Substitutions in a nanobody against an SCP2 domain-containing protein

Target, an SCP2 domain-containing protein from Euteleostomi (possibly a single domain of it): MNLQMKIKEKNKASRPTKSNPPDGTAVTVVSASDHASANADGLQSDKIFEEISRCVHKTGDQLVSKVNAVFQWDIMDGGKIVAQWTLDLKTGSGEVYRGASRKPANTMFILSEHDFMELALGKIKPQKAFLIGKVKVKGNLLLSHKLETILKEYMKG

Starting nanobody (VHH): EVQLVESGGGLVQPGGSLRLSCAASDYPISILDMGWYRQAPGKGREFVAAIDVDGTLYYADSVKGRFTISRDNSKNTVYLQMNSLRAEDTAVYYCAALPPGGPLQFYWGQGTQVTVSS

The site centred on a helical stretch of the target, where Q127 and K128 lay beside the hydrophobic F130, L131 and I132, followed by G133 in a loop. Residues are numbered sequentially along each chain, without an antibody scheme. All structures and binding outcomes here are predictions, with no experimental measurement behind them.

In the starting nanobody, framework Y37 lay against target F130 and hydrogen-bonded to its backbone, while framework F47 covered target L131, I132 and G133. CDR1 D33 and CDR2 D52 met target K128, the latter through a salt bridge, and CDR2 A50 and Y58 touched target I132. In CDR3, L98 contacted target Q127 and K128, L104 reached target Q127 and H145, and F106 rested on target Q127, F130 and L131.

Candidate 1. M34→S/Q105→T/F106→L was predicted to weaken binding greatly relative to the start. CDR1 M34 had only grazed target L131, and CDR3 Q105 had no lasting contact, whereas F106 had sat firmly on the target helix. The candidate could not be placed reliably on the target, and the loss could not be assigned to any one substitution.

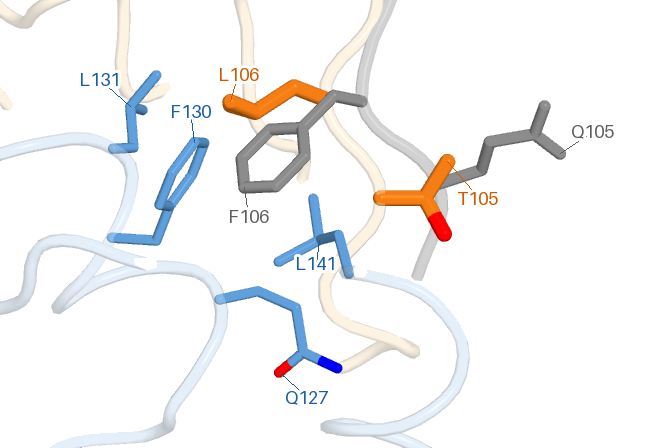
Binder F106→L and Q105→T near target Q127, F130, L131 and L141, with old side chains in gray, new ones in orange and target residues in blue. Each close-up shows one of several predicted models, with close polar atoms joined by dashes; some don't hold up in repeat predictions, and the text doesn't count them.

Candidate 2. F106→Y, in CDR3, came out far behind in the prediction. The phenylalanine had contacted target Q127, F130 and L131, but with tyrosine no dependable binding geometry emerged. The added hydroxyl may have been too bulky or too polar for this largely hydrophobic spot.

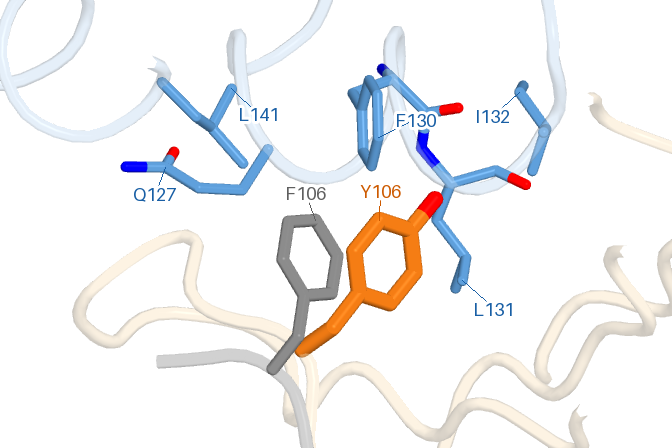
Binder F106→Y, overlaid on the earlier pose, with target Q127, F130, L131, I132 and L141.

Candidate 3. F106→L alone left predicted affinity about the same, and the start remained the incumbent. In a shifted pose, the leucine touched only target F130. Binder D33 and A50 gained contact with target L131, and binder L98 with target F130, while binder Y37, F47 and A50 lost their packing against target F130, G133 and I132, respectively. These changes apparently balanced, suggesting that candidate 1 had suffered from its other substitutions or from the combination.

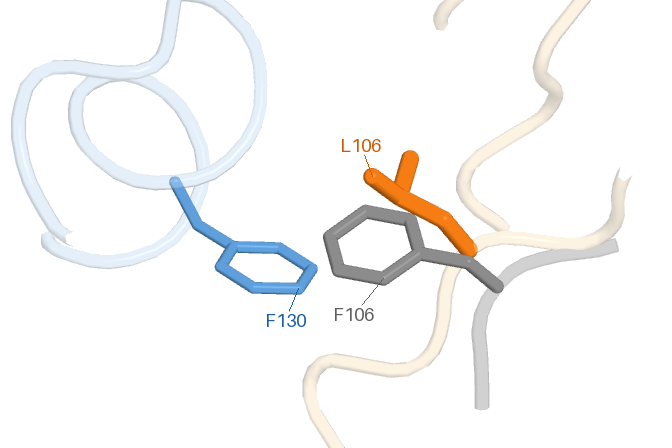
Binder F106→L beside target F130, with the old binder overlaid on the new pose.

Candidate 4. The calculation strongly disfavored A50→V in CDR2. The alanine methyl had rested against target I132, and the valine version yielded no trustworthy complex. A β-branched side chain probably needed more room than this close approach allowed.

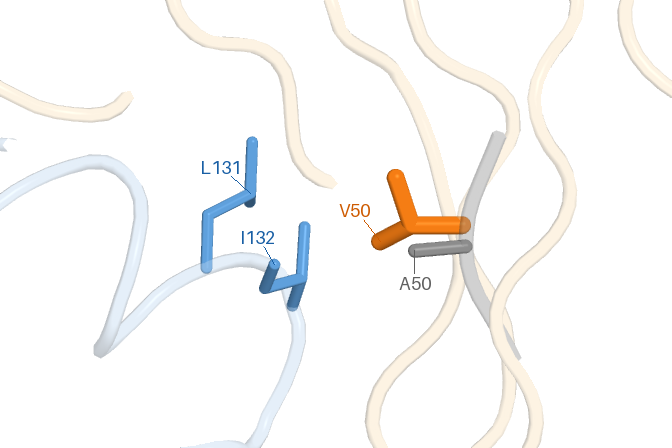
Binder A50→V with target L131 and I132.

Candidate 5. A96→I, at the base of CDR3, was predicted to strengthen binding and became the incumbent. Alanine had scarcely reached target L131, whereas isoleucine packed against both F130 and L131. Binder D33 also gained contact with target L131. The larger aliphatic group likely filled spare space over the hydrophobic patch.

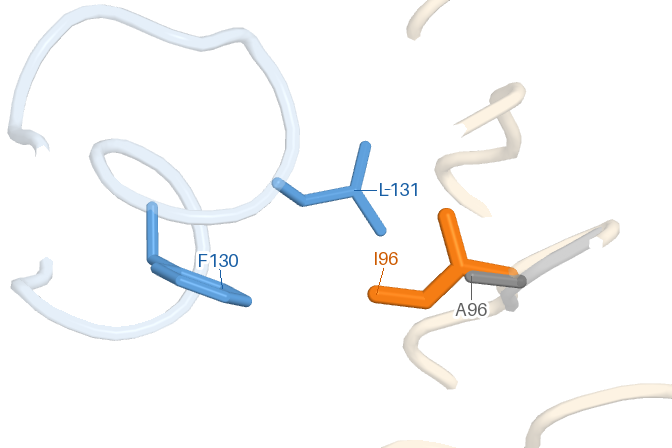
Binder A96→I with target F130 and L131.

Candidate 6. With I96→M/P103→Y/L104→M, all in CDR3, predicted affinity fell sharply. M96 still touched target F130 and L131. Y103 met target H145, where proline had made no stable contact, and M104 settled against the same histidine, where leucine had only brushed it and target Q127. The pose moved, but these contacts did not explain the fall or single out a substitution.

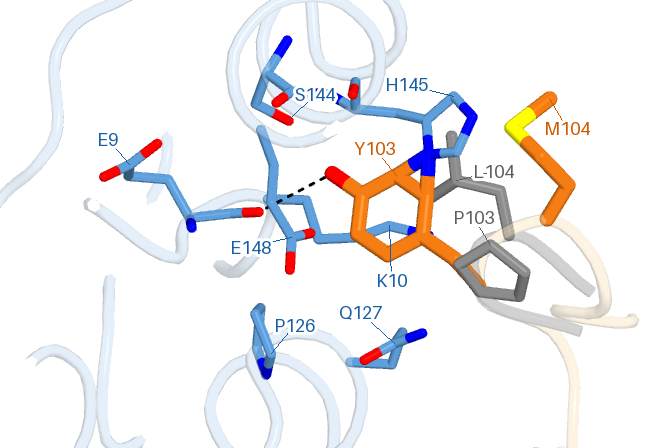
Binder P103→Y and L104→M in the new pose, with target residues including P126, Q127, S144 and H145.

Candidate 7. D33→P, in CDR1, gave a poorer predicted binder. Aspartate had contacted target K128 and L131. Proline kept only the L131 contact, and binder D52 also stopped packing against target K128. Removing a carboxylate near the lysine was a plausible cause, though proline could also have constrained the loop backbone.

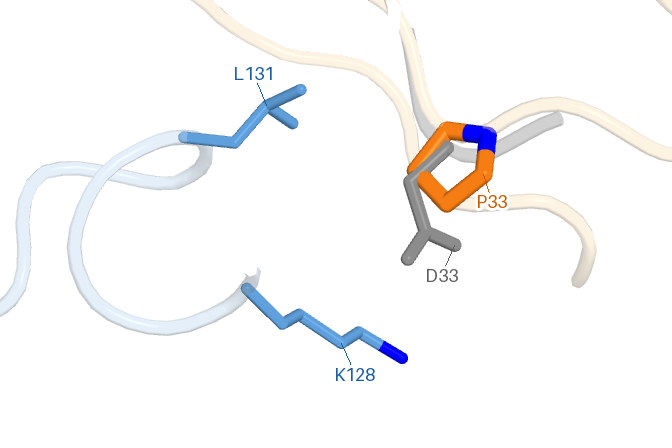
Binder D33→P with target K128 and L131.

Candidate 8. A50→I/P103→N/F106→N was heavily disfavored by the calculation, which found no convincing placement for it. In the incumbent, CDR2 A50 had touched target I132, CDR3 P103 had no consistent partner, and F106 had covered target Q127, F130, L131 and L141. Crowding at binder position 50 would fit candidate 4, and a polar amide at 106 seemed ill suited to that surface, but neither effect was isolated.

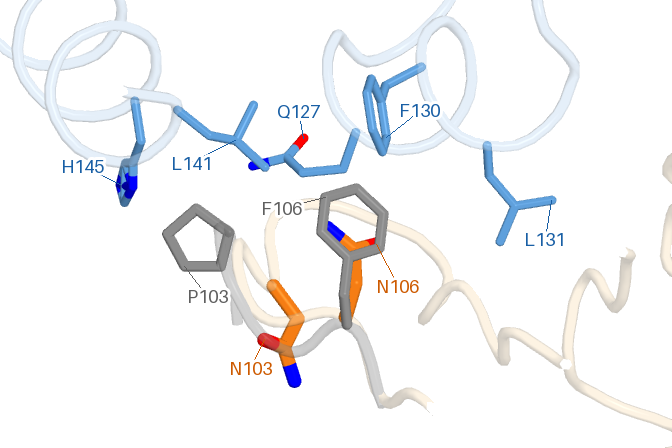
Binder F106→N and P103→N, overlaid on the earlier pose, with target Q127, F130, L131, L141 and H145.

Candidate 9. F106→L, now made alongside I96, came out ahead in the prediction and was carried forward. The pose shifted, and leucine retained target Q127, F130 and L131 while giving up L141. The same substitution had been neutral with binder A96, so its value depended on the background. Since binder positions 96 and 106 shared target F130 and L131, the smaller leucine may have fitted better beside isoleucine.

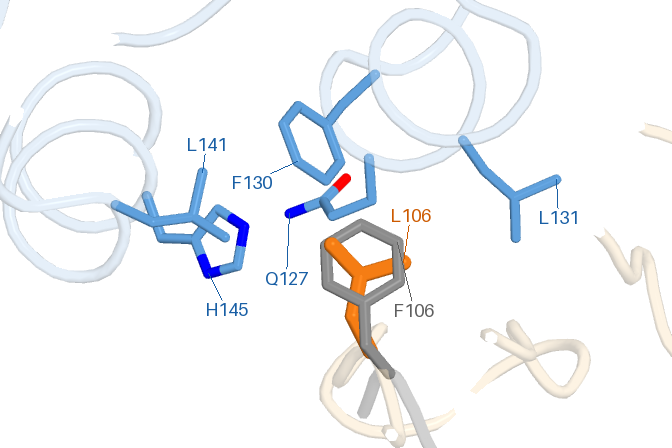
Binder F106→L with target Q127, F130, L131, L141 and H145.

Candidate 10. Predicted affinity fell steeply with G35→N in CDR1. Glycine had made only glancing contact with target L131, and the asparagine version had no well-defined bound position. There was probably little room for a side chain here, particularly a polar one facing leucine.

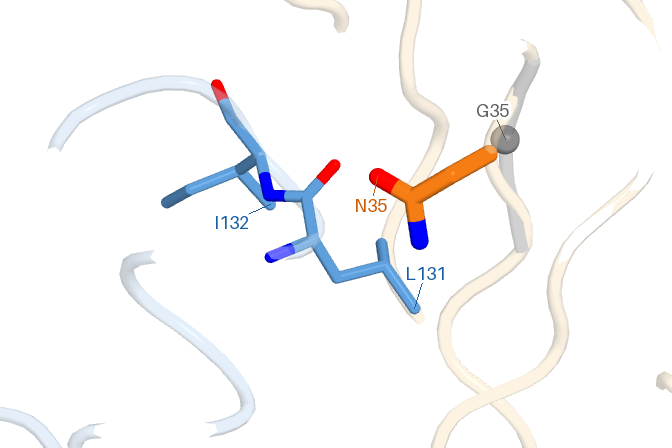
Binder G35→N, overlaid on the earlier pose, with target L131 and I132.

Candidate 11. P100→D, in CDR3, came out about level in the prediction and was not kept. Although the pose changed, neither proline nor aspartate held a persistent target contact, so the new charge apparently had no partner.

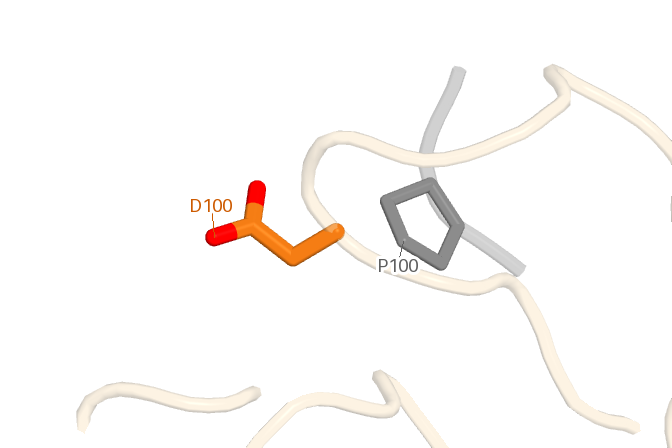
Binder P100→D, with no target residue near enough to be drawn.

Candidate 12. Y58→W, in CDR2, made little difference to predicted binding, and the incumbent stayed. Either ring leaned on target I132, despite a change in pose. The larger indole seemed to offer nothing beyond what tyrosine already supplied.

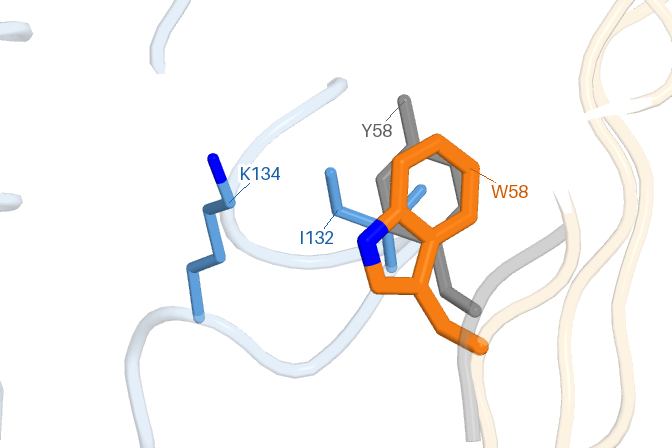
Binder Y58→W with target I132 and K134.

Candidate 13. The calculation favored P100→D/G101→P/L104→A, and this CDR3 variant became the incumbent. In a shifted pose, the previously unengaged position 100 formed a salt bridge with target K128. Position 101 still had no regular contact, and A104 only skimmed target Q127, where leucine had pressed on target K125 and Q127. Because P100→D alone had made no such bridge, the accompanying substitutions may have reshaped the loop to present the aspartate, although their separate contributions remained unknown.

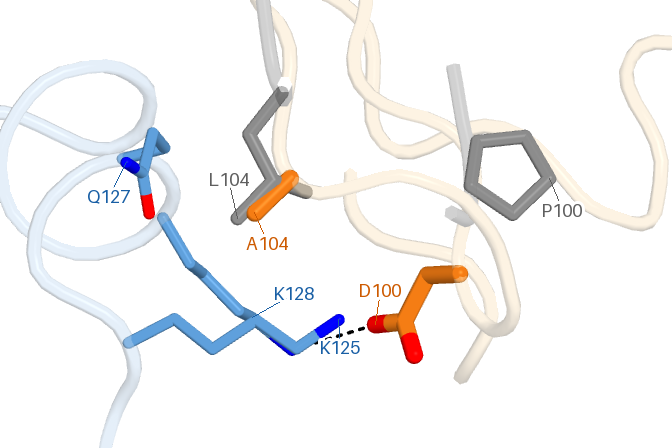
Binder L104→A and P100→D with target K125, Q127 and K128.

Candidate 14. D33→W, in CDR1, was predicted to weaken binding. Tryptophan kept contact with target K128 and L131 and added I132. However, the salt bridge that binder D33 made to target K128 in the incumbent disappeared, as did the one from binder D52. Together with the proline result, this suggested that negative charge mattered more here than extra hydrophobic surface.

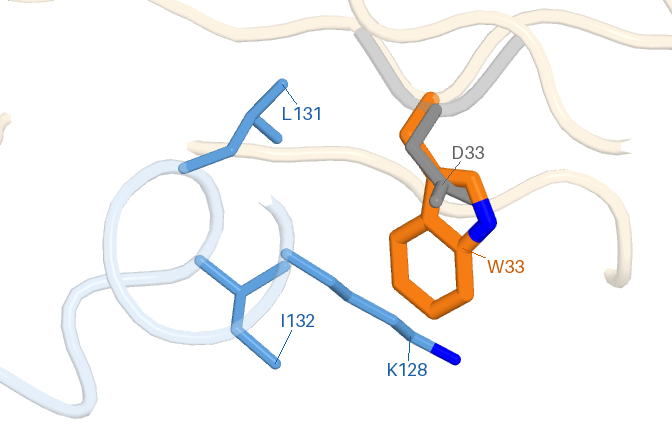
Binder D33→W with target K128, L131 and I132.

Candidate 15. D52→W, in CDR2, was a much poorer predicted binder. The indole lay against target K128 and I132 but could not replace the aspartate's salt bridge to the lysine. As the pose moved, binder D33 lost its packing against target K128, and binder I96 lost target L131. Lost charge and added bulk probably both contributed.

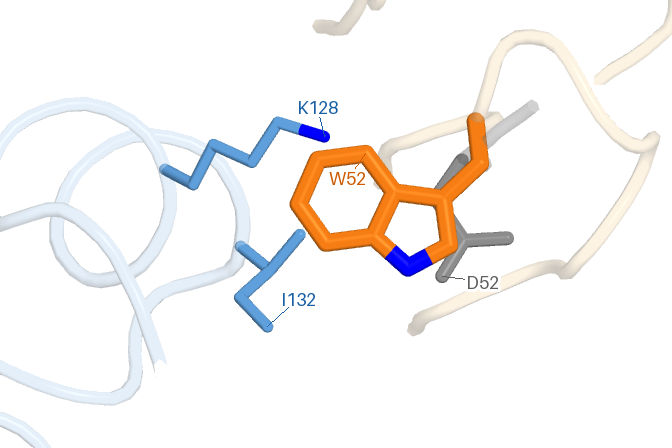
Binder D52→W with target K128 and I132.

The best design overall was candidate 13, which carried A96→I/P100→D/G101→P/L104→A/F106→L. It was a far better predicted binder than the start, and its interface was modelled with confidence.

Final nanobody: EVQLVESGGGLVQPGGSLRLSCAASDYPISILDMGWYRQAPGKGREFVAAIDVDGTLYYADSVKGRFTISRDNSKNTVYLQMNSLRAEDTAVYYCIALPDPGPAQLYWGQGTQVTVSS

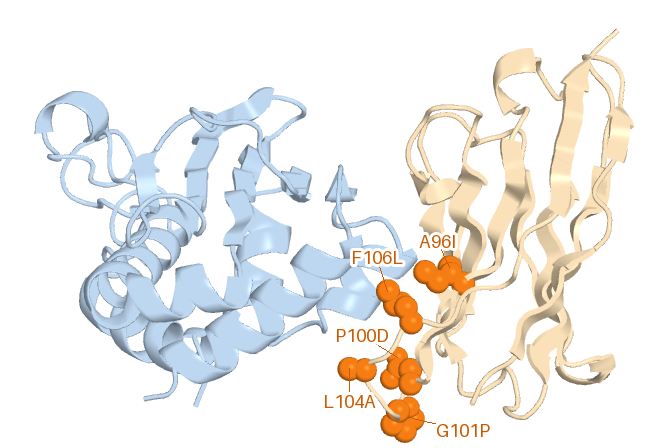
The whole final complex, with the target in pale blue, the binder in pale orange and side chains that differ from the start as orange spheres.

Against this target, the predictions favored a close hydrophobic fit over F130, L131 and I132. The binder supplied it through aliphatic I96 and L106, with leucine preferred at 106 only once I96 was present. Aromatic framework residues Y37 and W108 met target F130, with Y37 also hydrogen-bonding to its backbone, and binder F47 and L98 added further packing, though none of these was varied. Tyrosine and tryptophan served about equally at binder position 58.

The predictions also favored acidic side chains around target K128, at binder positions 33, 52 and 100, the last coming out ahead only in company with P101 and A104. They preferred the small binder residues G35 and A50 where the target helix came close. They disfavored larger side chains at those positions, replacement of binder D33 or D52, and tyrosine at binder position 106, and showed no benefit from the candidate that added contact with target H145.